The target is a bacterial DUF86 domain-containing protein, or possibly one domain of it: MPNPRDIRDYLHDILHDIDNARNFTSNMSLPEFQADEKTIYAVAKCLENIGEAVKRMPDDIRDKYNIIPWREIAGMRDILSHEYFQVEVAEMWITVQNDLQSLEDAVKQILSEMEFRQ

The starting binder is a nanobody: EVQLVESGGGLVQPGGSLRLSCTASGMGSYIFAMGWYRQAPGNQRELAATINILGITNYADSVKGRFTISRDKNTVYLQMNSLKPEDTAVYYCHLEYRSGMRGRLDYWGQGTQVTVSS

A model of the two together, with the target as the first chain:
């Protein structure tokens, strides 16, 4: 069973990878991202890392924040493997631009509640 | 919450034109695809036209050359020209969301009636 310090480290890792994914895609359009294979692989690694860290979240946290699709996030690494490349790149772009905000909000809330637990 | 607001249906004579519109809210700035399906009484719902985030369009054979789909951000338009009685149907706006975090989600409008008769 992971101790609270380990959980905090995983949550901070998630925030770090979210920040990286946003920074790597800043000032880009979707067509520019689609043409930038180096940035595509960097963002893919960020999302893979988020998925791995999410697998480490205990069930009581997942149950409390059940609006977050924890299972789907944990599986993100699998969906980047070998489909039609530009469809997967568009899905990656949508993940970064639309979806990561709600995960970031949840992670910050979890960290805040851990700080104030008695 | 995700909402699809459709407009532009109505009654028109054969050979006439209508323009349908549908605006999506609650799904963020990037939506993988939007489009229109139609259902005549006694029939199954069928594709009329779609357009995806890559700009790729798909039309049913029965409407090619008469219908034009276009998209501006989260609003999709269907220009229907040279309308025929067989185009009479309820037209449903469709939103296809795809992302690494959320997978594939489909949303439907409530439908707008298009009637082509003398």
């Amino acid at each position: 069973m992971p101790n609270p310090r380990d959980i905090r480290d995983y949550l901070h890792d998630i925030l770090h990878d979210i920040d990286n994914a946003r920074n790597f895609t800043s000032n880009m359009s979707l067509p520019e991202f689609q043409a930038d294979e180096k940035t595509i692989y960097a963002v893919a690694k960020c999302l893979e890392n988020i998925g791995e860290a999410v697998k480490r979240m205990p069930d009581d946290i997942r149950d409390k924040y059940n609006i977050i699709p924890w299972r789907e996030i944990a599986g993100m690494r699998d969906i980047l493997s070998h489909e039609y490349f530009q469809v997967e790149v568009a899905e990656m772009w949508i993940t970064v631009q639309n979806d990561l905000q709600s995960l970031e909000d949840a992670v910050k809330q979890i960290l805040s509640e851990m700080e104030f637990r008695q | 919450e995700v909402q699809l607001v459709e407009s532009g249906g109505g009654l028109v004579q054969p050979g006439g034109s209508l323009r349908l519109s549908c605006t999506a809210s609650g799904m963020g700035s990037y939506i993988f695809a939007m489009g229109w399906y139609r259902q005549a009484p006694g029939n199954q719902r069928e594709l009329a036209a779609t357009i995806n985030i890559l700009g790729i369009t798909n039309y049913a054979d029965s409407v090619k050359g008469r219908f034009t789909i276009s998209r501006d951000k989260n609003t999709v338009y269907l220009q229907m020209n040279s309308l025929k009685p067989e185009d009479t149907a309820v037209y449903y706006c469709h939103l296809e969301y795809r992302s690494g975090m959320r997978g594939r989600l489909d949303y439907w409008g409530q439908g707008t009636q298009v009637t082509v008769s003398s």

Numbering runs sequentially along each chain and does not follow an antibody scheme. The site is mostly helical and centers on the target's stretch from Gln86 to Asp99, where nonpolar residues such as Trp93 and Ile94 lie among the polar Glu91, Thr95 and Asn98. All three of the nanobody's binding loops, CDR1, CDR2 and CDR3, reach the target. Every structure and binding outcome here is a computer prediction, and none has been measured.

## Design 1: R98H

The binder's Arg98, in CDR3, packs against the target's Glu91 and forms a salt bridge with it. Changing it to histidine is predicted to impair binding severely, and the model finds no reliable pose. Histidine is shorter and mostly uncharged at neutral pH, so it probably cannot maintain the charge pair. The starting design remains the running best.

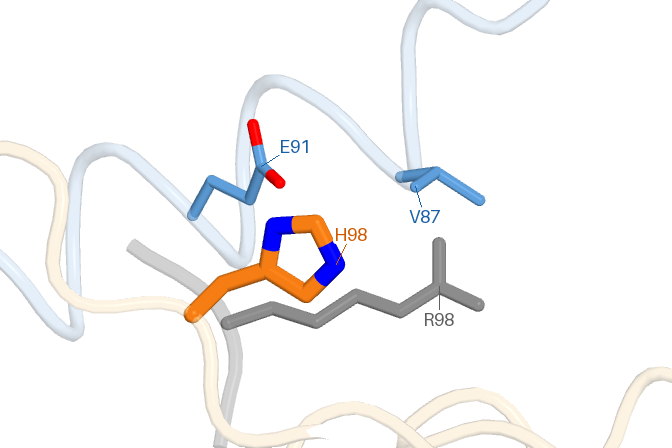
R98H near the target's Val87 and Glu91, with the old side chain in gray, the new one in orange and target residues in blue. Throughout, dashed lines are the polar contacts of just the one model drawn; only those that persist from model to model count as bonds in the text.

## Design 2: Y97P

Tyr97, in CDR3, rests on the target's Ile94 and Asp99 and hydrogen-bonds to Asn98 and Asp99. Proline here is predicted to destabilize the complex greatly, leaving the binder's position uncertain. It removes both the aromatic ring and the hydroxyl while constraining the backbone, and any of these could be responsible. The change is dropped.

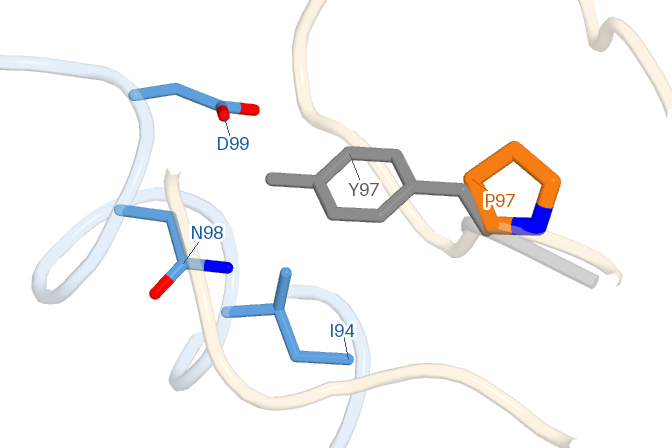
Y97P laid onto the earlier design's pose, with the target's Ile94, Asn98 and Asp99.

## Design 3: S29G and I31T

Both changes fall in CDR1, where Ser29 makes a backbone hydrogen bond to the target's Asn98 and Ile31 only grazes Ile94. The pair is predicted to impair binding sharply, with no dependable pose, and neither is kept. Glycine may loosen the loop, or the polar threonine may disturb its packing, but this design cannot separate the two.

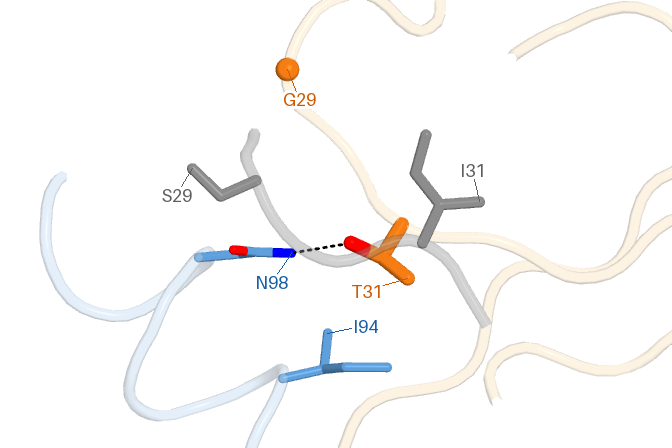
S29G and I31T beside the target's Ile94 and Asn98.

## Design 4: Y30H and M101L

In CDR1, Tyr30 lies against the target's Trp93 and Gln97, and its backbone hydrogen-bonds to Asn98. In CDR3, Met101 touches the target's Pro69, Ile73 and Asp99. Together the changes are predicted to destabilize the complex badly, and no convincing arrangement emerges. Histidine offers a smaller ring and leucine a shorter, branched chain, so either might fit less well. The starting design stands.

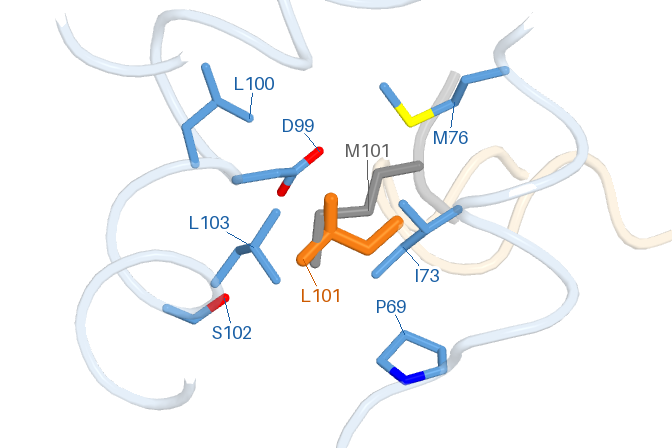
M101L among target residues including Pro69, Ile73, Met76 and Asp99.

## Design 5: S29F and M101F

Phenylalanine replaces both Ser29, with its backbone bond to the target's Asn98, and Met101, which meets Pro69, Ile73 and Asp99. This design is predicted to improve binding and becomes the running best, carrying both changes forward.

Phe29 only brushes Asn98, without the earlier hydrogen bond. Phe101 gives up Pro69 but packs against the target's Ile73, Met76, Thr95, Asp99, Leu100 and Leu103. A broad ring plausibly suits this largely hydrophobic pocket, although the gain cannot be assigned to either change alone.

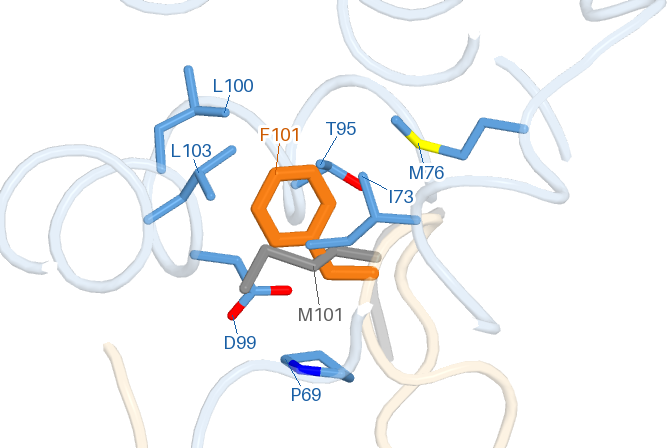
M101F with the target's Pro69, Ile73, Met76, Thr95, Asp99, Leu100 and Leu103.

## Design 6: L54I and Y97L

Leu54, in CDR2, leans on the target's Gln86. Tyr97 now packs against Ile94, Asn98 and Asp99 while hydrogen-bonding to the last two. With both replaced, the design is predicted to impair binding heavily, has no trustworthy pose and is set aside. Leucine cannot make tyrosine's side-chain hydrogen bonds, which is one possible cause, but the altered branching at position 54 could also matter.

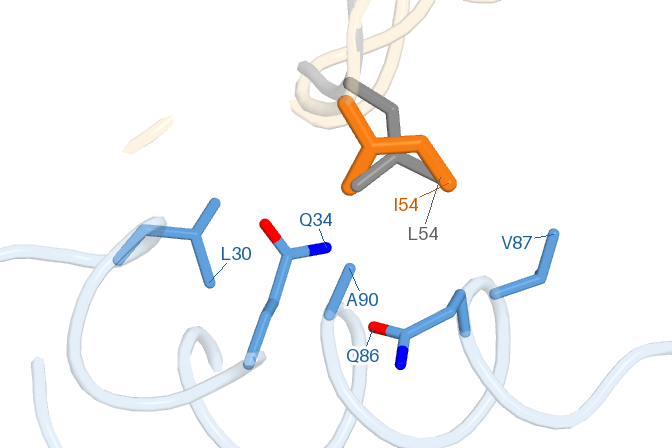
L54I near the target's Leu30, Gln34, Gln86, Val87 and Ala90.

## Design 7: Y97R

Arginine alone now takes the place of Tyr97 against the target's Ile94, Asn98 and Asp99. The change is predicted to destabilize the complex strongly, and the model cannot place the binder with confidence. Although arginine could in principle pair with Asp99, charge seems a poor substitute for a rigid ring that packs and presents a hydroxyl. Tyr97 stays, as proline and leucine also lack that combination.

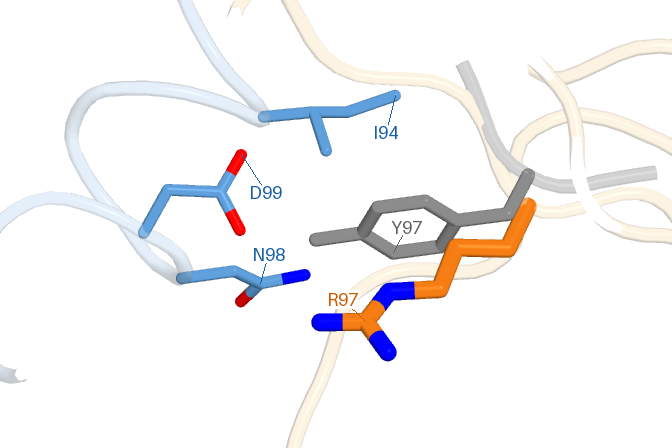
Y97R facing the target's Ile94, Asn98 and Asp99.

## Design 8: F29N

Phe29, in CDR1, makes only glancing contact with the target's Asn98. Asparagine is predicted to impair binding greatly, with no settled pose, so Phe29 is retained. The contacts do not explain this. An effect on loop shape is possible, but a simple need for hydrophobic bulk is doubtful, since the starting design holds a pose with serine here.

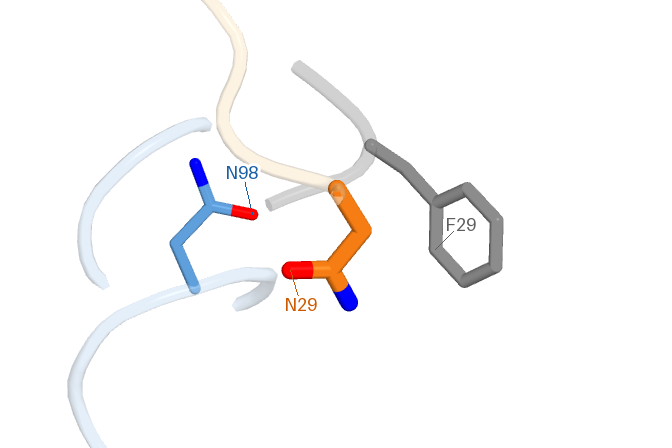
F29N next to the target's Asn98.

## Design 9: I31V

Ile31 sits at the edge of the interface, just reaching the target's Ile94. Shortening it to valine is predicted to leave binding essentially unchanged. Val31 makes the same faint contact and is likewise branched and nonpolar, so the missing methyl group appears dispensable. The running best keeps isoleucine.

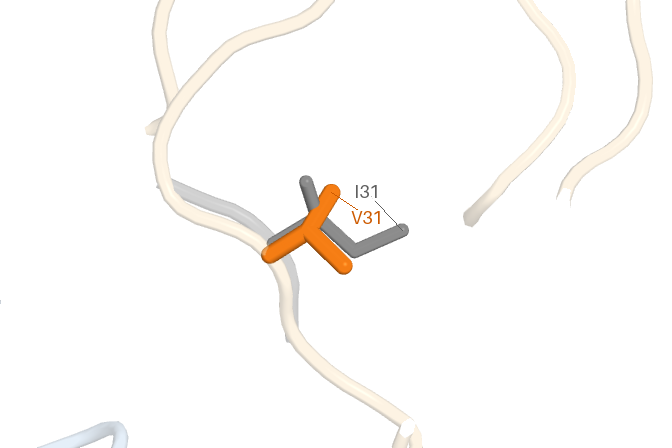
I31V, with no target residue close enough to be drawn.

## Design 10: S99A

The binder's Ser99, in CDR3, nestles against the target's Ile94 and Thr95 and hydrogen-bonds to Asp99. Alanine is predicted to destabilize the complex severely, and the pose becomes unreliable. The change removes only a hydroxyl, which suggests that the bond to the target's aspartate is an important anchor. Serine is kept.

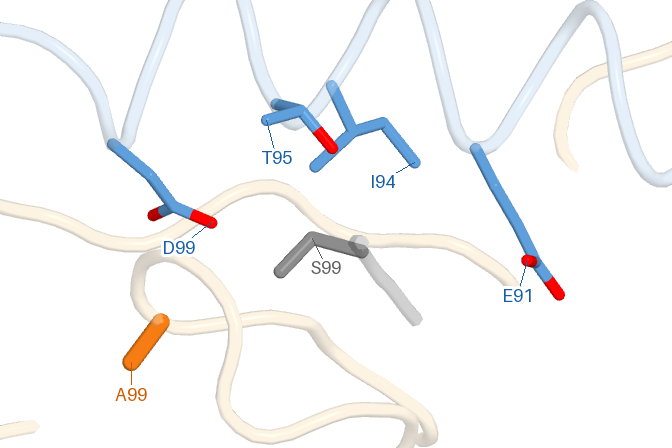
S99A laid onto the earlier design's pose, with the target's Glu91, Ile94, Thr95 and Asp99.

## Design 11: Y30F

This change takes the hydroxyl off Tyr30, which packs on the target's Trp93 and Gln97 and bonds to Asn98 through its backbone. It is predicted to impair binding drastically, yields no credible pose and is discarded. Phenylalanine keeps both the ring and the backbone, so the known contacts do not account for the loss. The hydroxyl may have a role they do not capture.

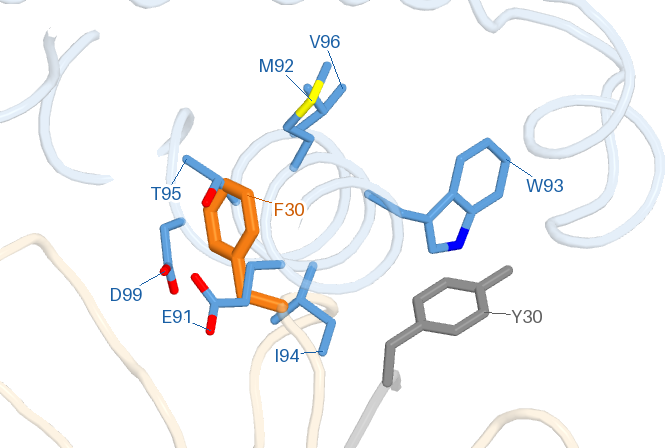
Y30F laid onto the earlier design's pose, with target residues including Trp93 and Ile94.

## Design 12: I31P

Proline is substituted for Ile31, the CDR1 residue that skims the target's Ile94. This is predicted to destabilize the complex greatly, leaving no well-defined pose, and the running best is unchanged. Since valine is tolerated, the likelier cause is the backbone. Proline restricts its angles and removes its amide hydrogen, perhaps displacing the neighboring Tyr30 and Phe32, which both contact the target.

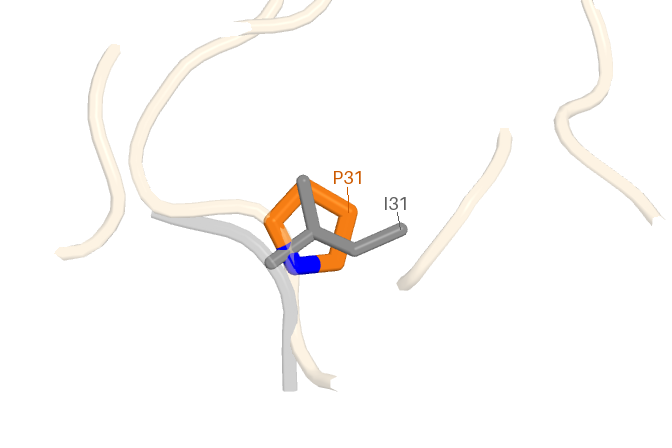
I31P, with no target residue near enough to appear.

## Design 13: S99H

Histidine replaces Ser99, which touches the target's Ile94 and Thr95 and bonds to Asp99. The change is predicted to impair binding sharply, the binder's placement is again in doubt, and serine stays. Histidine can form hydrogen bonds, but its ring is probably too bulky here. Taken with alanine, this suggests that the position needs both small size and a hydrogen-bond donor.

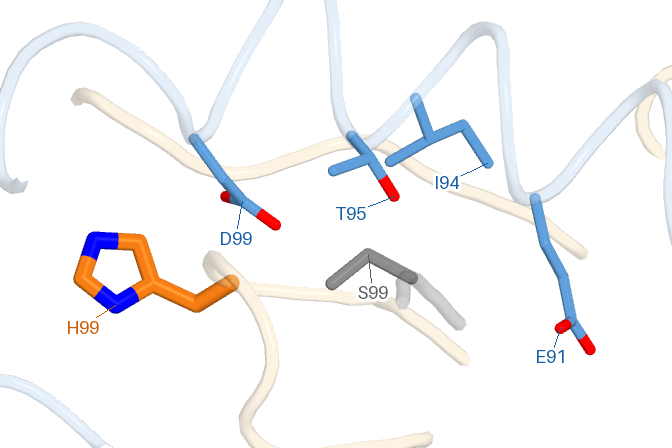
S99H laid onto the earlier design's pose, beside the target's Glu91, Ile94, Thr95 and Asp99.

## Design 14: F101R and R102K

In CDR3, Phe101 occupies the pocket lined by the target's Ile73, Met76, Leu100 and Leu103, while Arg102 packs against Asp99. Changing both is predicted to destabilize the complex badly, with no clear pose, and neither is adopted. Putting a charge into a hydrophobic pocket is likely to be costly, though a contribution from the lysine cannot be excluded.

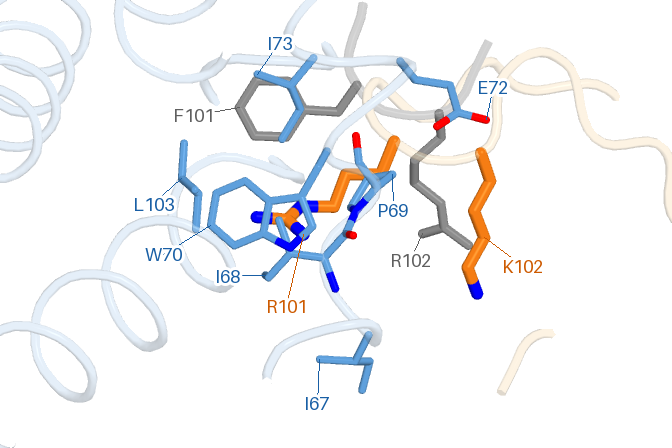
F101R and R102K laid onto the earlier design's pose, with target residues including Pro69, Glu72, Ile73 and Leu103.

## Design 15: R102Y

Arg102, whose contact is with the target's Asp99, is changed on its own to tyrosine. This is predicted to stabilize the complex, and the design becomes the running best.

Tyr102 keeps the Asp99 contact and adds one with Pro69, in a target loop, which the binder's Phe101 now touches as well. Aromatic rings pack well against proline, which may explain the gain. The arginine was making no salt bridge, so its charge was probably of little use.

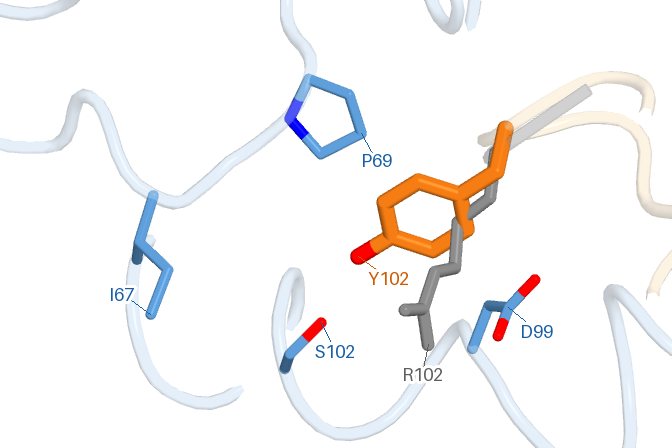
R102Y with the target's Ile67, Pro69, Asp99 and Ser102.

## Design 16: G100L

The binder's Gly100, in CDR3, has no side chain and makes a backbone hydrogen bond to the target's Thr95. Leucine here is predicted to improve binding greatly, and the change is kept.

The new residue preserves that bond and packs against the target's Met76, Met92 and Thr95. It probably fills hydrophobic space that glycine left empty, burying more surface without sacrificing the backbone anchor.

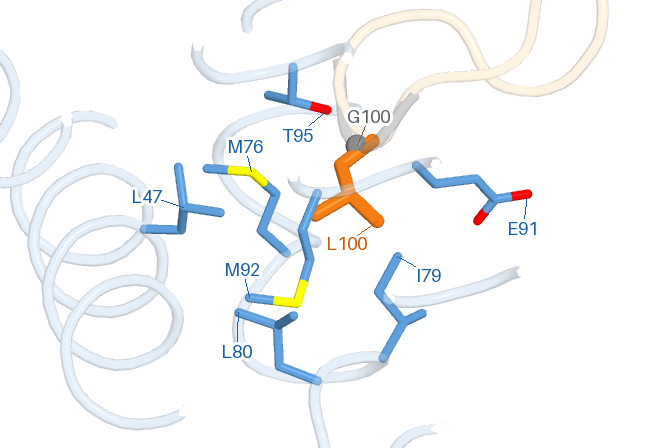
G100L among target residues including Met76, Ile79, Met92 and Thr95.

## What this target wants

The best design overall combines S29F, G100L, M101F and R102Y. Its modelled interface is a confident one, and relative to the start it is predicted to improve binding by a large margin.

Its sequence is: EVQLVESGGGLVQPGGSLRLSCTASGMGFYIFAMGWYRQAPGNQRELAATINILGITNYADSVKGRFTISRDKNTVYLQMNSLKPEDTAVYYCHLEYRSLFYGRLDYWGQGTQVTVSS

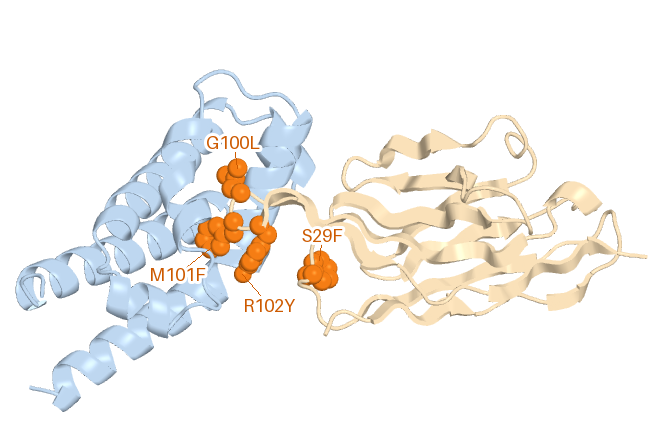
The whole final complex, with the target in pale blue, the binder in pale orange and the side chains that differ from the start as orange spheres.

The predictions favor a CDR3 that pairs precise polar anchors with nonpolar packing. The anchors are the binder's Tyr97, bonding to the target's Asn98 and Asp99; Arg98, pairing with Glu91; and the small Ser99, bonding to Asp99. The next positions suit larger, uncharged side chains: leucine at 100 against the target's Met76 and Met92, phenylalanine at 101 in the pocket around Ile73 and Leu103, and tyrosine at 102 against Pro69. The evidence for position 101 is less direct, because it is never changed alone.

In CDR1, the predictions favor tyrosine at 30 against the target's Trp93 and Gln97, phenylalanine over asparagine at 29, and isoleucine or valine at 31. The binder's Phe32, Ile53 and Leu54 extend the interface across the target's Leu30, Gln86, Val87, Ala90 and Ile94, but none is tested individually.

The changes to avoid, according to the predictions, are replacing the polar anchors, removing the hydroxyl of the binder's Tyr30, putting proline at 31 and, probably, burying a charge at 101.